# Design review: a minibinder for muconolactone Delta-isomerase

The target is muconolactone Delta-isomerase from Actinomycetes.

Target sequence: MEFLVRTENRLPADTPGQTRDQLRKAERERAMELRADGVLKRLWRVPGRNATIGLYEAEDPAALHDALTSLPMWPWMDVTVEPLATHPQER

Starting binder sequence: SEREALAVAAAIAAYLLLRALRRVGVPRGFSYNWREVFSSPEAAEELFSRLRGLLRIAERRMPPEEYAEAVSAYERFERSIRRLLARQ

Modelled complex:
């Protein structure tokens, strides 16, 4: 199944810069693992917002949830998920 | 703040631990609520118990040096969470 996932980062502004950079590095590394596993297919930045859209491939909603909660930023993410079905014109 | 630094340290340690566990196929379907863990001793203790259980399984599936690194990541996670909760 494919899922369109919107995330907004709520990491507090007073987070020390070095700590923030370490967290961003861990997040990037986990995202690379999810790409290698075929779970994270594509990422977009949303112009004008502190938000990211990702296209995910997961077996079911529970597998998607496991992938999202595995991201180091998860504690500070507000997430919206839109499950996608194959359009008849794509079959 | 020091509270936010502890929460970030915990998240990084948990990521490293779970990465090691995933490489040997553990856990199957593991999930947890970080925001609740950061504020509830009961949720934290439950998560610690689950992670220790997964480490017991992983010990049989990892080279000793990888297992030692996983245990170290777990210990950093637990310490960071306990410090965070001690000052609520």
């Amino acid at each position: 199944m494919e899922f369109l996932v919107r995330t907004e980062n709520r990491l507090p502004a007073d987070t020390p810069g070095q700590t923030r950079d370490q967290l961003r590095k861990a997040e990037r590394e986990r995202a690379m693992e999810l790409r290698a596993d075929g779970v994270l297919k594509r990422l977009w930045r949303v112009p004008g917002r502190n938000a990211t859209i990702g296209l995910y491939e997961a077996e079911d909603p529970a597998a998607l949830h496991d992938a999202l909660t595995s991201l180091p930023m998860w504690p500070w993410m507000d997430v919206t998920v839109e499950p996608l079905a194959t359009h008849p014109q794509e079959r | 703040s020091e509270r936010e630094a502890l929460a970030v340290a915990a998240a990084i340690a948990a990521y490293l631990l779970l990465r090691a566990l995933r490489r040997v196929g553990v856990p199957r379907g593991f999930s947890y609520n970080w925001r609740e863990v950061f504020s509830s001793p009961e949720a934290a203790e439950e998560l610690f118990s689950r992670l220790r259980g997964l480490l017991r399984i992983a010990e049989r599936r990892m080279p000793p040096e990888e297992y030692a690194e996983a245990v170290s990541a777990y210990e950093r996670f637990e310490r960071s969470i306990r410090r965070l909760l001690a000052r609520q």

All complexes here are computed models, and the binding outcomes are predictions drawn from them, not measurements.

## Trial 1: E4Q/R22A/F38A

E4Q/R22A/F38A scores below the starting design, which serves as the first reference. In that design, binder E4 rests against target P12, binder R22 lies along target R30 and forms a salt bridge with target E33, and binder F38 covers target P75. The variant cannot be placed reliably on the target. The alanines remove a charge and an aromatic ring, either of which could matter, but their effects cannot be separated from that of E4Q.

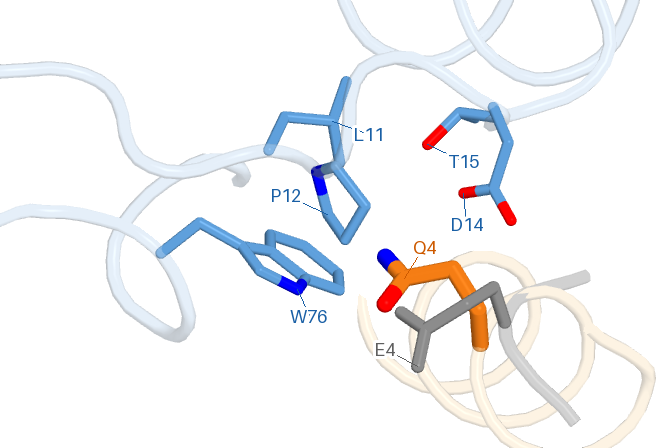
E4Q near target P12, D14 and W76, with the old side chain in gray, the new one in orange and target residues in blue. In every panel, a dashed line is a polar contact in that particular model; the discussion ignores those that don't recur across predictions.

## Trial 2: Y15L/F38L

Y15L/F38L is a large predicted loss. Binder Y15, on the first helix, sits against target A26, R30 and P72, while binder F38 reaches target P75 from the second helix. With leucine at both positions, no dependable binding arrangement emerges. Leucine is hydrophobic but lacks the flat face that lets a ring stack on proline, so shape may be what is missing.

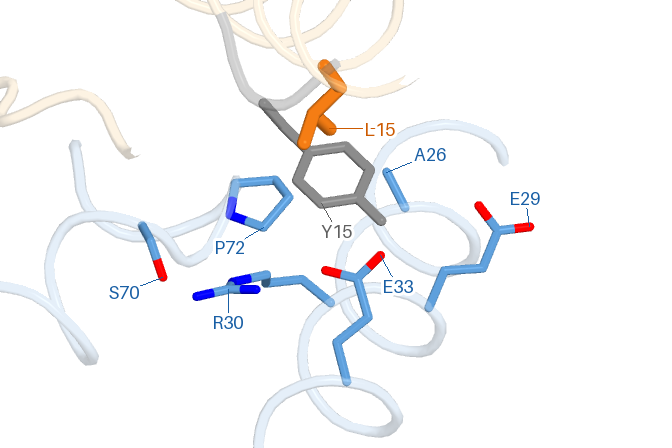
Y15L among target A26, E29, R30 and P72.

## Trial 3: L16Y/S31G

The modelled interface improves with L16Y/S31G, and this variant becomes the reference. Binder L16 has no lasting partner, whereas tyrosine extends a hydroxyl from the first helix to hydrogen-bond with target E29. In the binder's loop, S31 grazes target H65, D66 and T69, and glycine grazes only T69.

Other contacts appear too: binder Y15 meets target E29, binder R28 forms a salt bridge with target D60, and the backbone of binder G29 hydrogen-bonds to target D66. The gain could come from the tyrosine, from a loop that glycine lets settle differently, or from both.

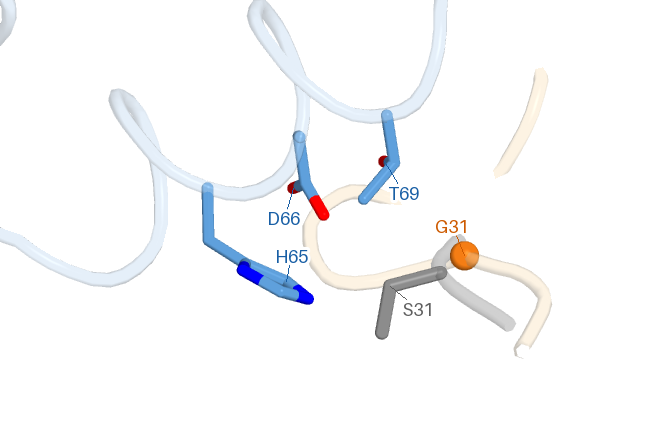
S31G beside target H65, D66 and T69.

## Trial 4: Y16L/F38R

Y16L/F38R scores far below the reference. Returning to leucine removes the hydrogen bond to target E29, and arginine keeps none of the contact that binder F38 makes with target P75 and W76. Binder Y15 also leaves target E29, and binder R35 loses its hydrogen bond to the backbone of target P75. Both helices give up contacts at once, which may account for the size of the drop.

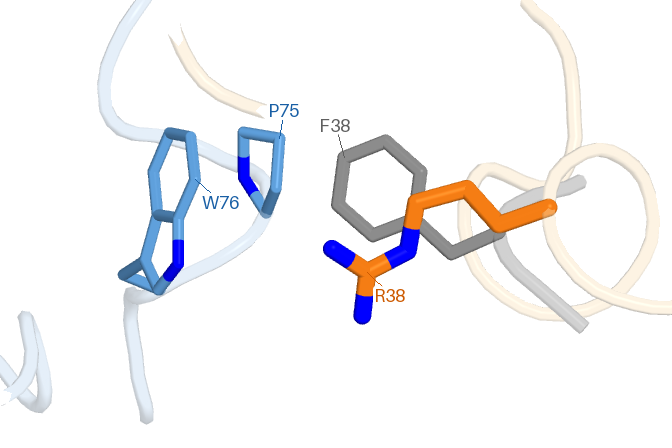
F38R with target P75 and W76.

## Trial 5: Y15H/G31S

Y15H/G31S is a predicted gain, and both edits carry into the new reference. Histidine keeps the tyrosine's packing against target A26, E29, R30 and P72, but hydrogen-bonds to target E29 instead of E33. The shorter ring may suit this spot because it joins binder Y16 around the same carboxylate.

The restored binder S31 only brushes target D66 and T69, and the loop loses its salt bridge to target D60 and its backbone hydrogen bond to target D66. That makes histidine the likelier source of the gain, though it is not tested alone.

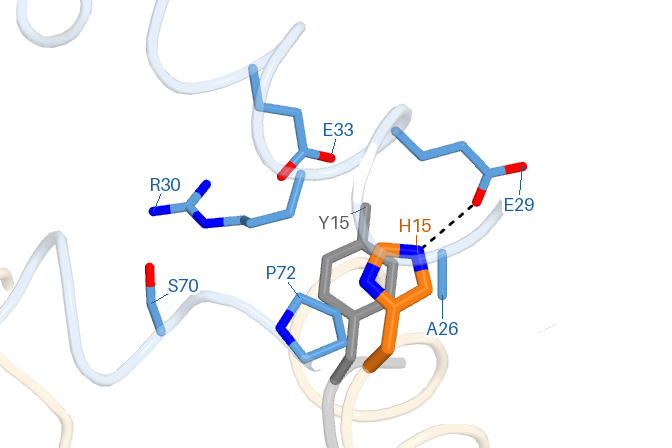
Y15H with target A26, E29, R30, E33 and P72.

## Trial 6: V8A/Y16R/R22V

V8A/Y16R/R22V is predicted to be very harmful. In the reference, binder V8 nestles among target T19, L23 and W76, while binder Y16 and R22 engage target E29 and E33 respectively. The variant's placement is too uncertain to read contacts from. Alanine probably underfills the hydrophobic patch, and valine cannot form a salt bridge. Any attraction between the new arginine and target E29 appears insufficient to compensate.

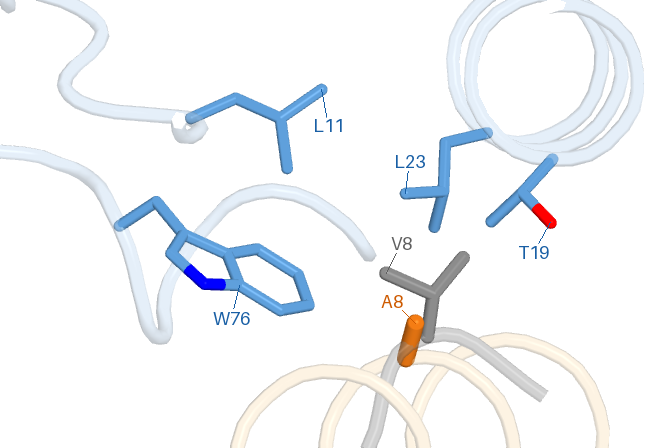
V8A facing target L11, T19, L23 and W76.

## Trial 7: E4M/I12W

With E4M/I12W, the modelled interface deteriorates sharply. Binder I12 fits against target Q22 and L23, and binder E4 touches target P12 close to the like charge of target D14. Methionine would remove that repulsion, yet the variant finds no convincing position on the target. Tryptophan may be too bulky for the space between the helices, although no reliable structure confirms this.

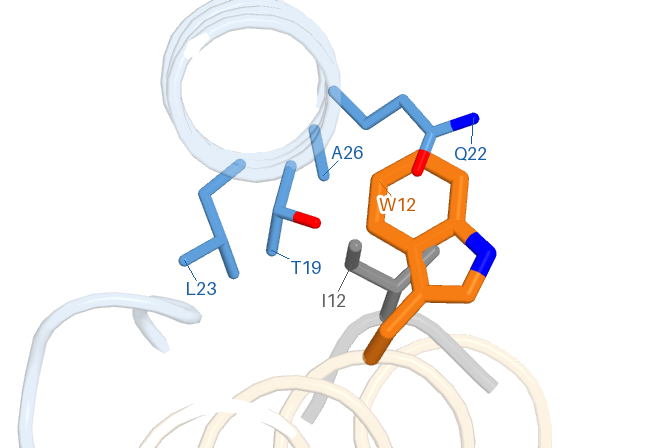
I12W opposite target T19, Q22, L23 and A26.

## Trial 8: E4F/A11H/I12M

E4F/A11H/I12M scores below the reference. Phenylalanine spreads beyond target P12 to L11, T15 and W76, and methionine adds target A26 to the contacts with Q22 and L23. Histidine meets target P75, where the alanine it replaces meets W76.

Meanwhile binder A7 loses target W76, binder H15 no longer lies against target E29, and binder F38 leaves target P75. The larger side chains may gain local contact by pushing the rest of the binder out of place.

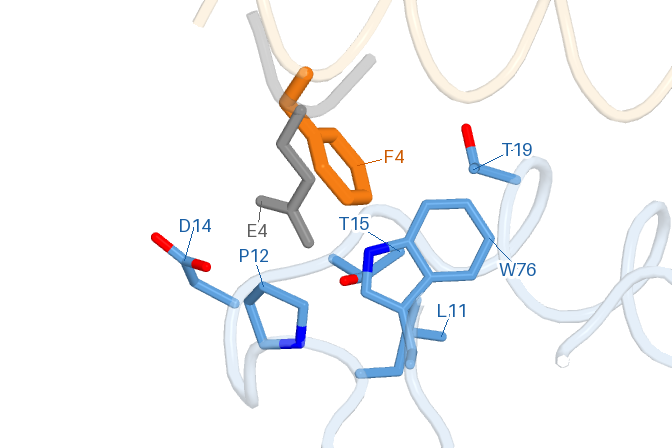
E4F near target L11, P12, T15 and W76.

## Trial 9: E4K/R22L/R28P

E4K/R22L/R28P brings a large predicted loss. The complex is not modelled with confidence, so there is no evidence that lysine pairs with target D14, as its charge might suggest. Leucine cannot keep the salt bridge from binder R22 to target E33. Binder R28 has no stable partner in the reference, but proline could restrict its loop.

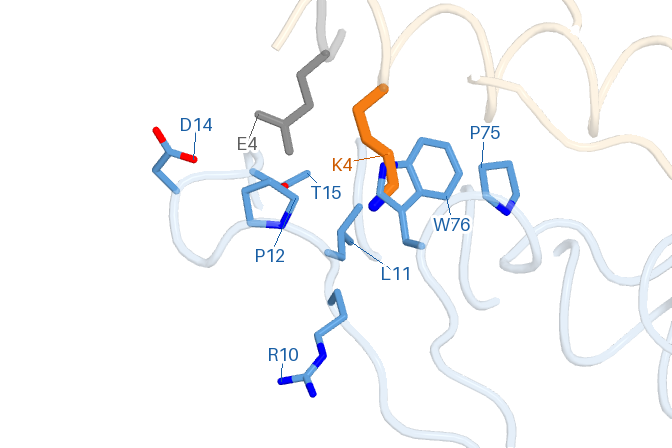
E4K, overlaid on the reference's pose, near target P12, D14 and W76.

## Trial 10: A7F/I12M/W34L

A7F/I12M/W34L scores far below the reference. Phenylalanine touches target W76 just as alanine does, and methionine again adds target A26. Binder W34 spans target W74 and P75, but leucine reaches only P75.

Although binder S31 settles against target D66, binder H15 loses its packing with target E29 and R30, and binder R19 parts from target E33. As in trial 8, added bulk on the first helix may unseat it, here with the possible extra cost of a smaller residue at binder position 34.

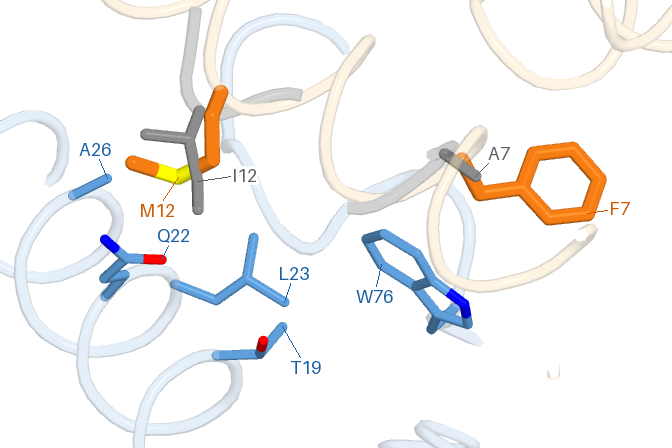
I12M and A7F with target Q22, L23, A26 and W76.

## Trial 11: Y16E/F38R

Y16E/F38R is predicted to be harmful. Glutamate loses the tyrosine's hydrogen bond to target E29, as expected of a side chain that shares its charge and normally donates no hydrogen bond. Arginine only skims target P75, which phenylalanine covers. Binder R19 trades packing for a salt bridge with target E33, apparently too little to offset these changes.

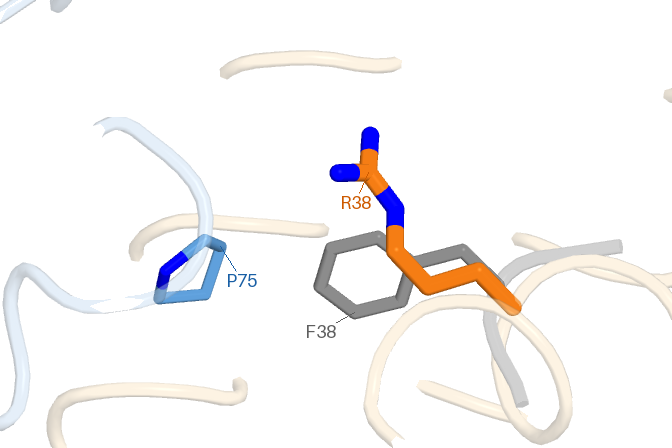
F38R beside target P75.

## Trial 12: I12G/W34M

The modelled interface deteriorates greatly with I12G/W34M, and no trustworthy bound arrangement remains. Glycine removes the side chain that meets target Q22 and L23, and it also tends to destabilize helices. Methionine replaces the broad ring over target W74 and P75 with a flexible chain. Either edit could be responsible.

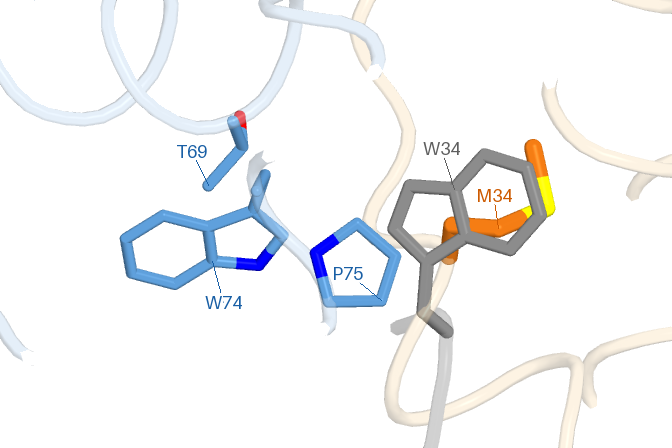
W34M near target T69, W74 and P75.

## Trial 13: V8L/P41G

V8L/P41G is a predicted loss. Leucine retains target T19 and W76 but loses target L23 despite being larger than valine, which suggests that the position of the branch matters. Binder position 41, in the third helix, has no persistent target contact with either residue, though glycine could affect the binder's own fold.

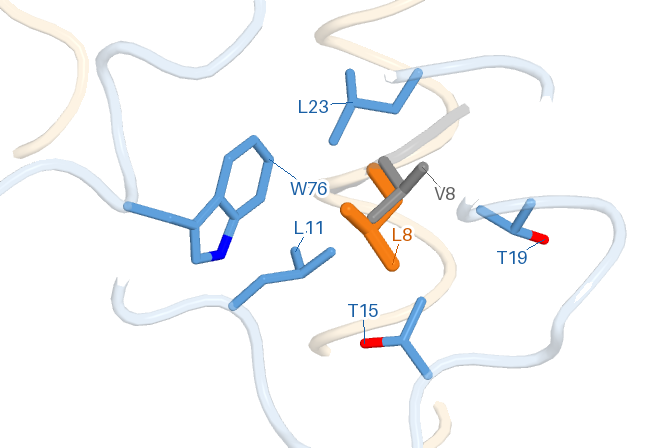
V8L among target L11, T19, L23 and W76.

## Trial 14: R22M/F38L

R22M/F38L scores far below the reference. Methionine only grazes target R30 and forfeits the salt bridge to target E33, while binder R19 also loses its packing there. Leucine fails to hold target P75. Removing the positive charge beside target R30 does not rescue this pair of edits, so arginine's salt bridge and packing may be worth the repulsion.

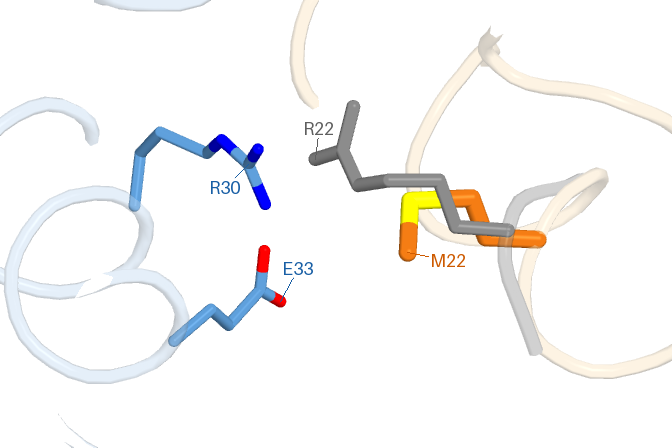
R22M with target R30 and E33.

## Trial 15: A7Q/A11T

A7Q/A11T is predicted to be harmful. Both new side chains keep the alanines' contact with target W76, threonine adds target P72, and binder S31 comes to rest on target D66. These contacts do not explain the loss. Partly burying polar groups, or threonine's weaker preference for helices, might contribute.

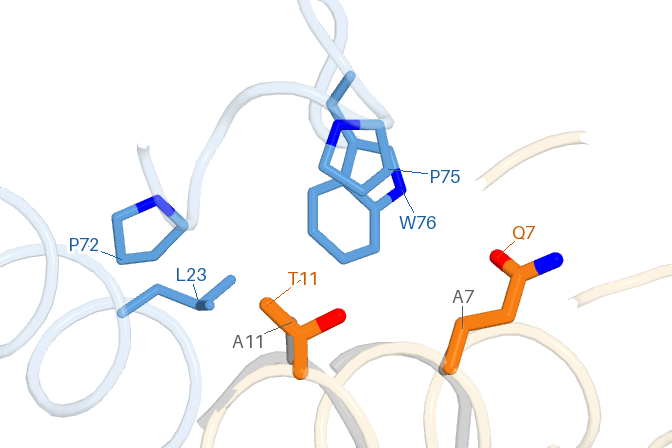
A11T and A7Q near target L23, P72, P75 and W76.

## Trial 16: Y16D/S31N

With Y16D/S31N, the modelled interface deteriorates. Asparagine turns serine's glancing contact with target D66 into packing and a hydrogen bond, and binder R19 exchanges packing for a salt bridge with target E33. Aspartate, however, loses the hydrogen bond to target E29. As in trial 11, an acid near that glutamate is a plausible liability.

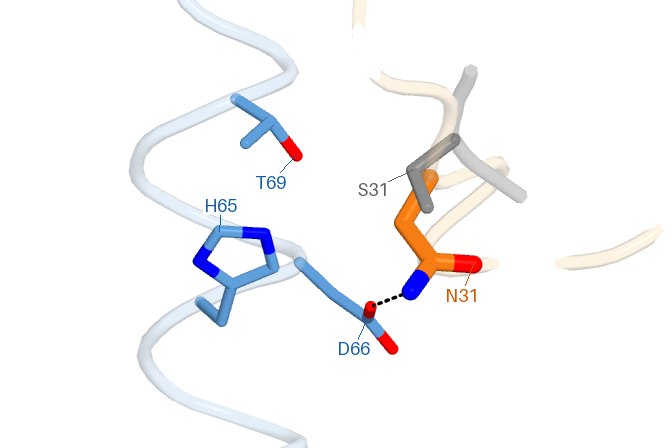
S31N alongside target H65, D66 and T69.

## Trial 17: R28D/W34F/G53R

R28D/W34F/G53R is predicted to be harmless, scoring about level with the reference, and is not carried forward. Phenylalanine keeps target P75 but loses W74. Aspartate brushes target R30, and binder position 53 makes no stable contact before or after. The contact with target W74 thus seems dispensable in this setting, perhaps because an aromatic ring still covers the proline.

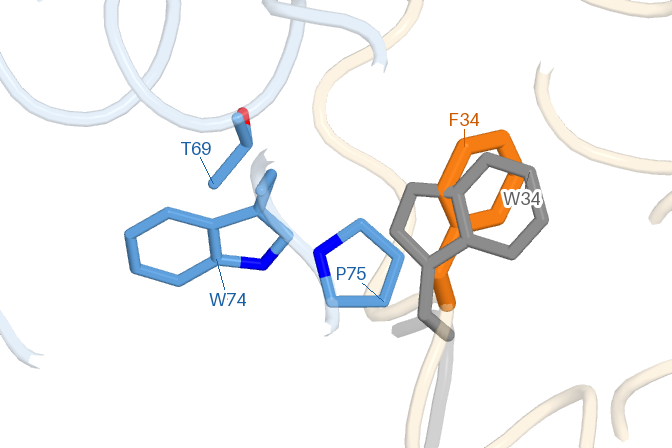
W34F with target T69, W74 and P75.

## Trial 18: V8I/P27V/G29R

V8I/P27V/G29R scores above the reference and replaces it. Isoleucine keeps target T19, L23 and W76 and adds target L11. Unlike leucine, it retains valine's branch next to the backbone, which may let it extend without giving up the existing fit.

In the loop, binder G29 hardly meets target D66, whereas arginine lies against target A63 and D66 and forms a salt bridge with the latter. Binder position 27 has no regular target contact as proline or valine. Both sets of new contacts plausibly help, but no edit is isolated.

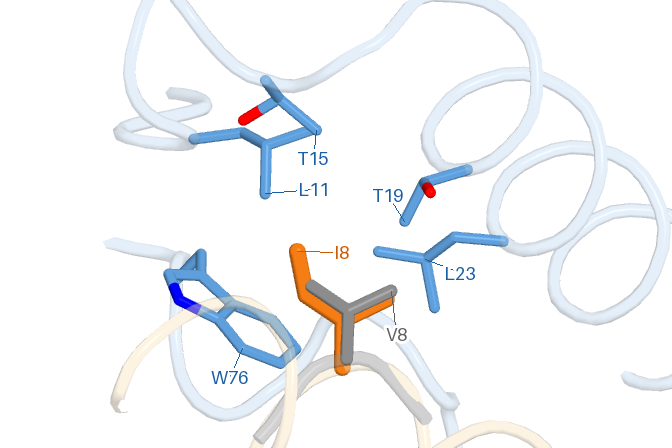
V8I surrounded by target L11, T19, L23 and W76.

## The design with V8I/Y15H/L16Y/P27V/G29R

The best design overall comes from trial 18. It scores far above the start, and its interface is predicted with confidence. Binder position 31 ends as the original serine, now hydrogen-bonded to target D66.

Final binder sequence: SEREALAIAAAIAAHYLLRALRRVGVVRRFSYNWREVFSSPEAAEELFSRLRGLLRIAERRMPPEEYAEAVSAYERFERSIRRLLARQ

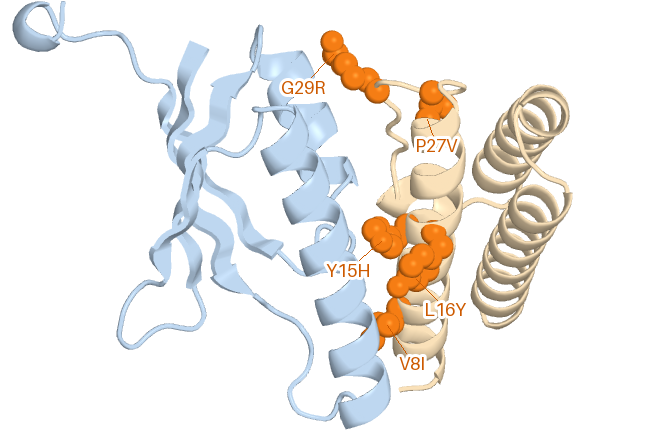
The final complex, with the target in pale blue, the binder in pale orange and side chains that differ from the start as orange spheres.

## What this target wants from a binder

Every trial combines edits, so preferences at single positions are inferences. The predictions favor a first helix that fits closely against target L23 and W76, with isoleucine at binder positions 8 and 12 and alanine at 7 and 11. Variants that enlarge those alanines or replace binder I12 or E4 all score lower, even when they add contacts.

Farther along that helix, the predictions favor hydrogen-bond donors and positive charges: binder H15, Y16 and R19 around target E29, and binder R22 at target E33. In the loop, they favor binder R29 and S31 facing target D66.

Over target P75, the predictions favor an aromatic residue at binder position 34, either tryptophan or phenylalanine. Binder F38 also seems worth keeping, since every variant that replaces it scores lower, although it is not among the final design's contacts. The changes to avoid, on these predictions, are acids at binder position 16, neutral replacements for binder R22, nonaromatic residues facing target P75, and extra bulk at binder positions 7, 11 and 12.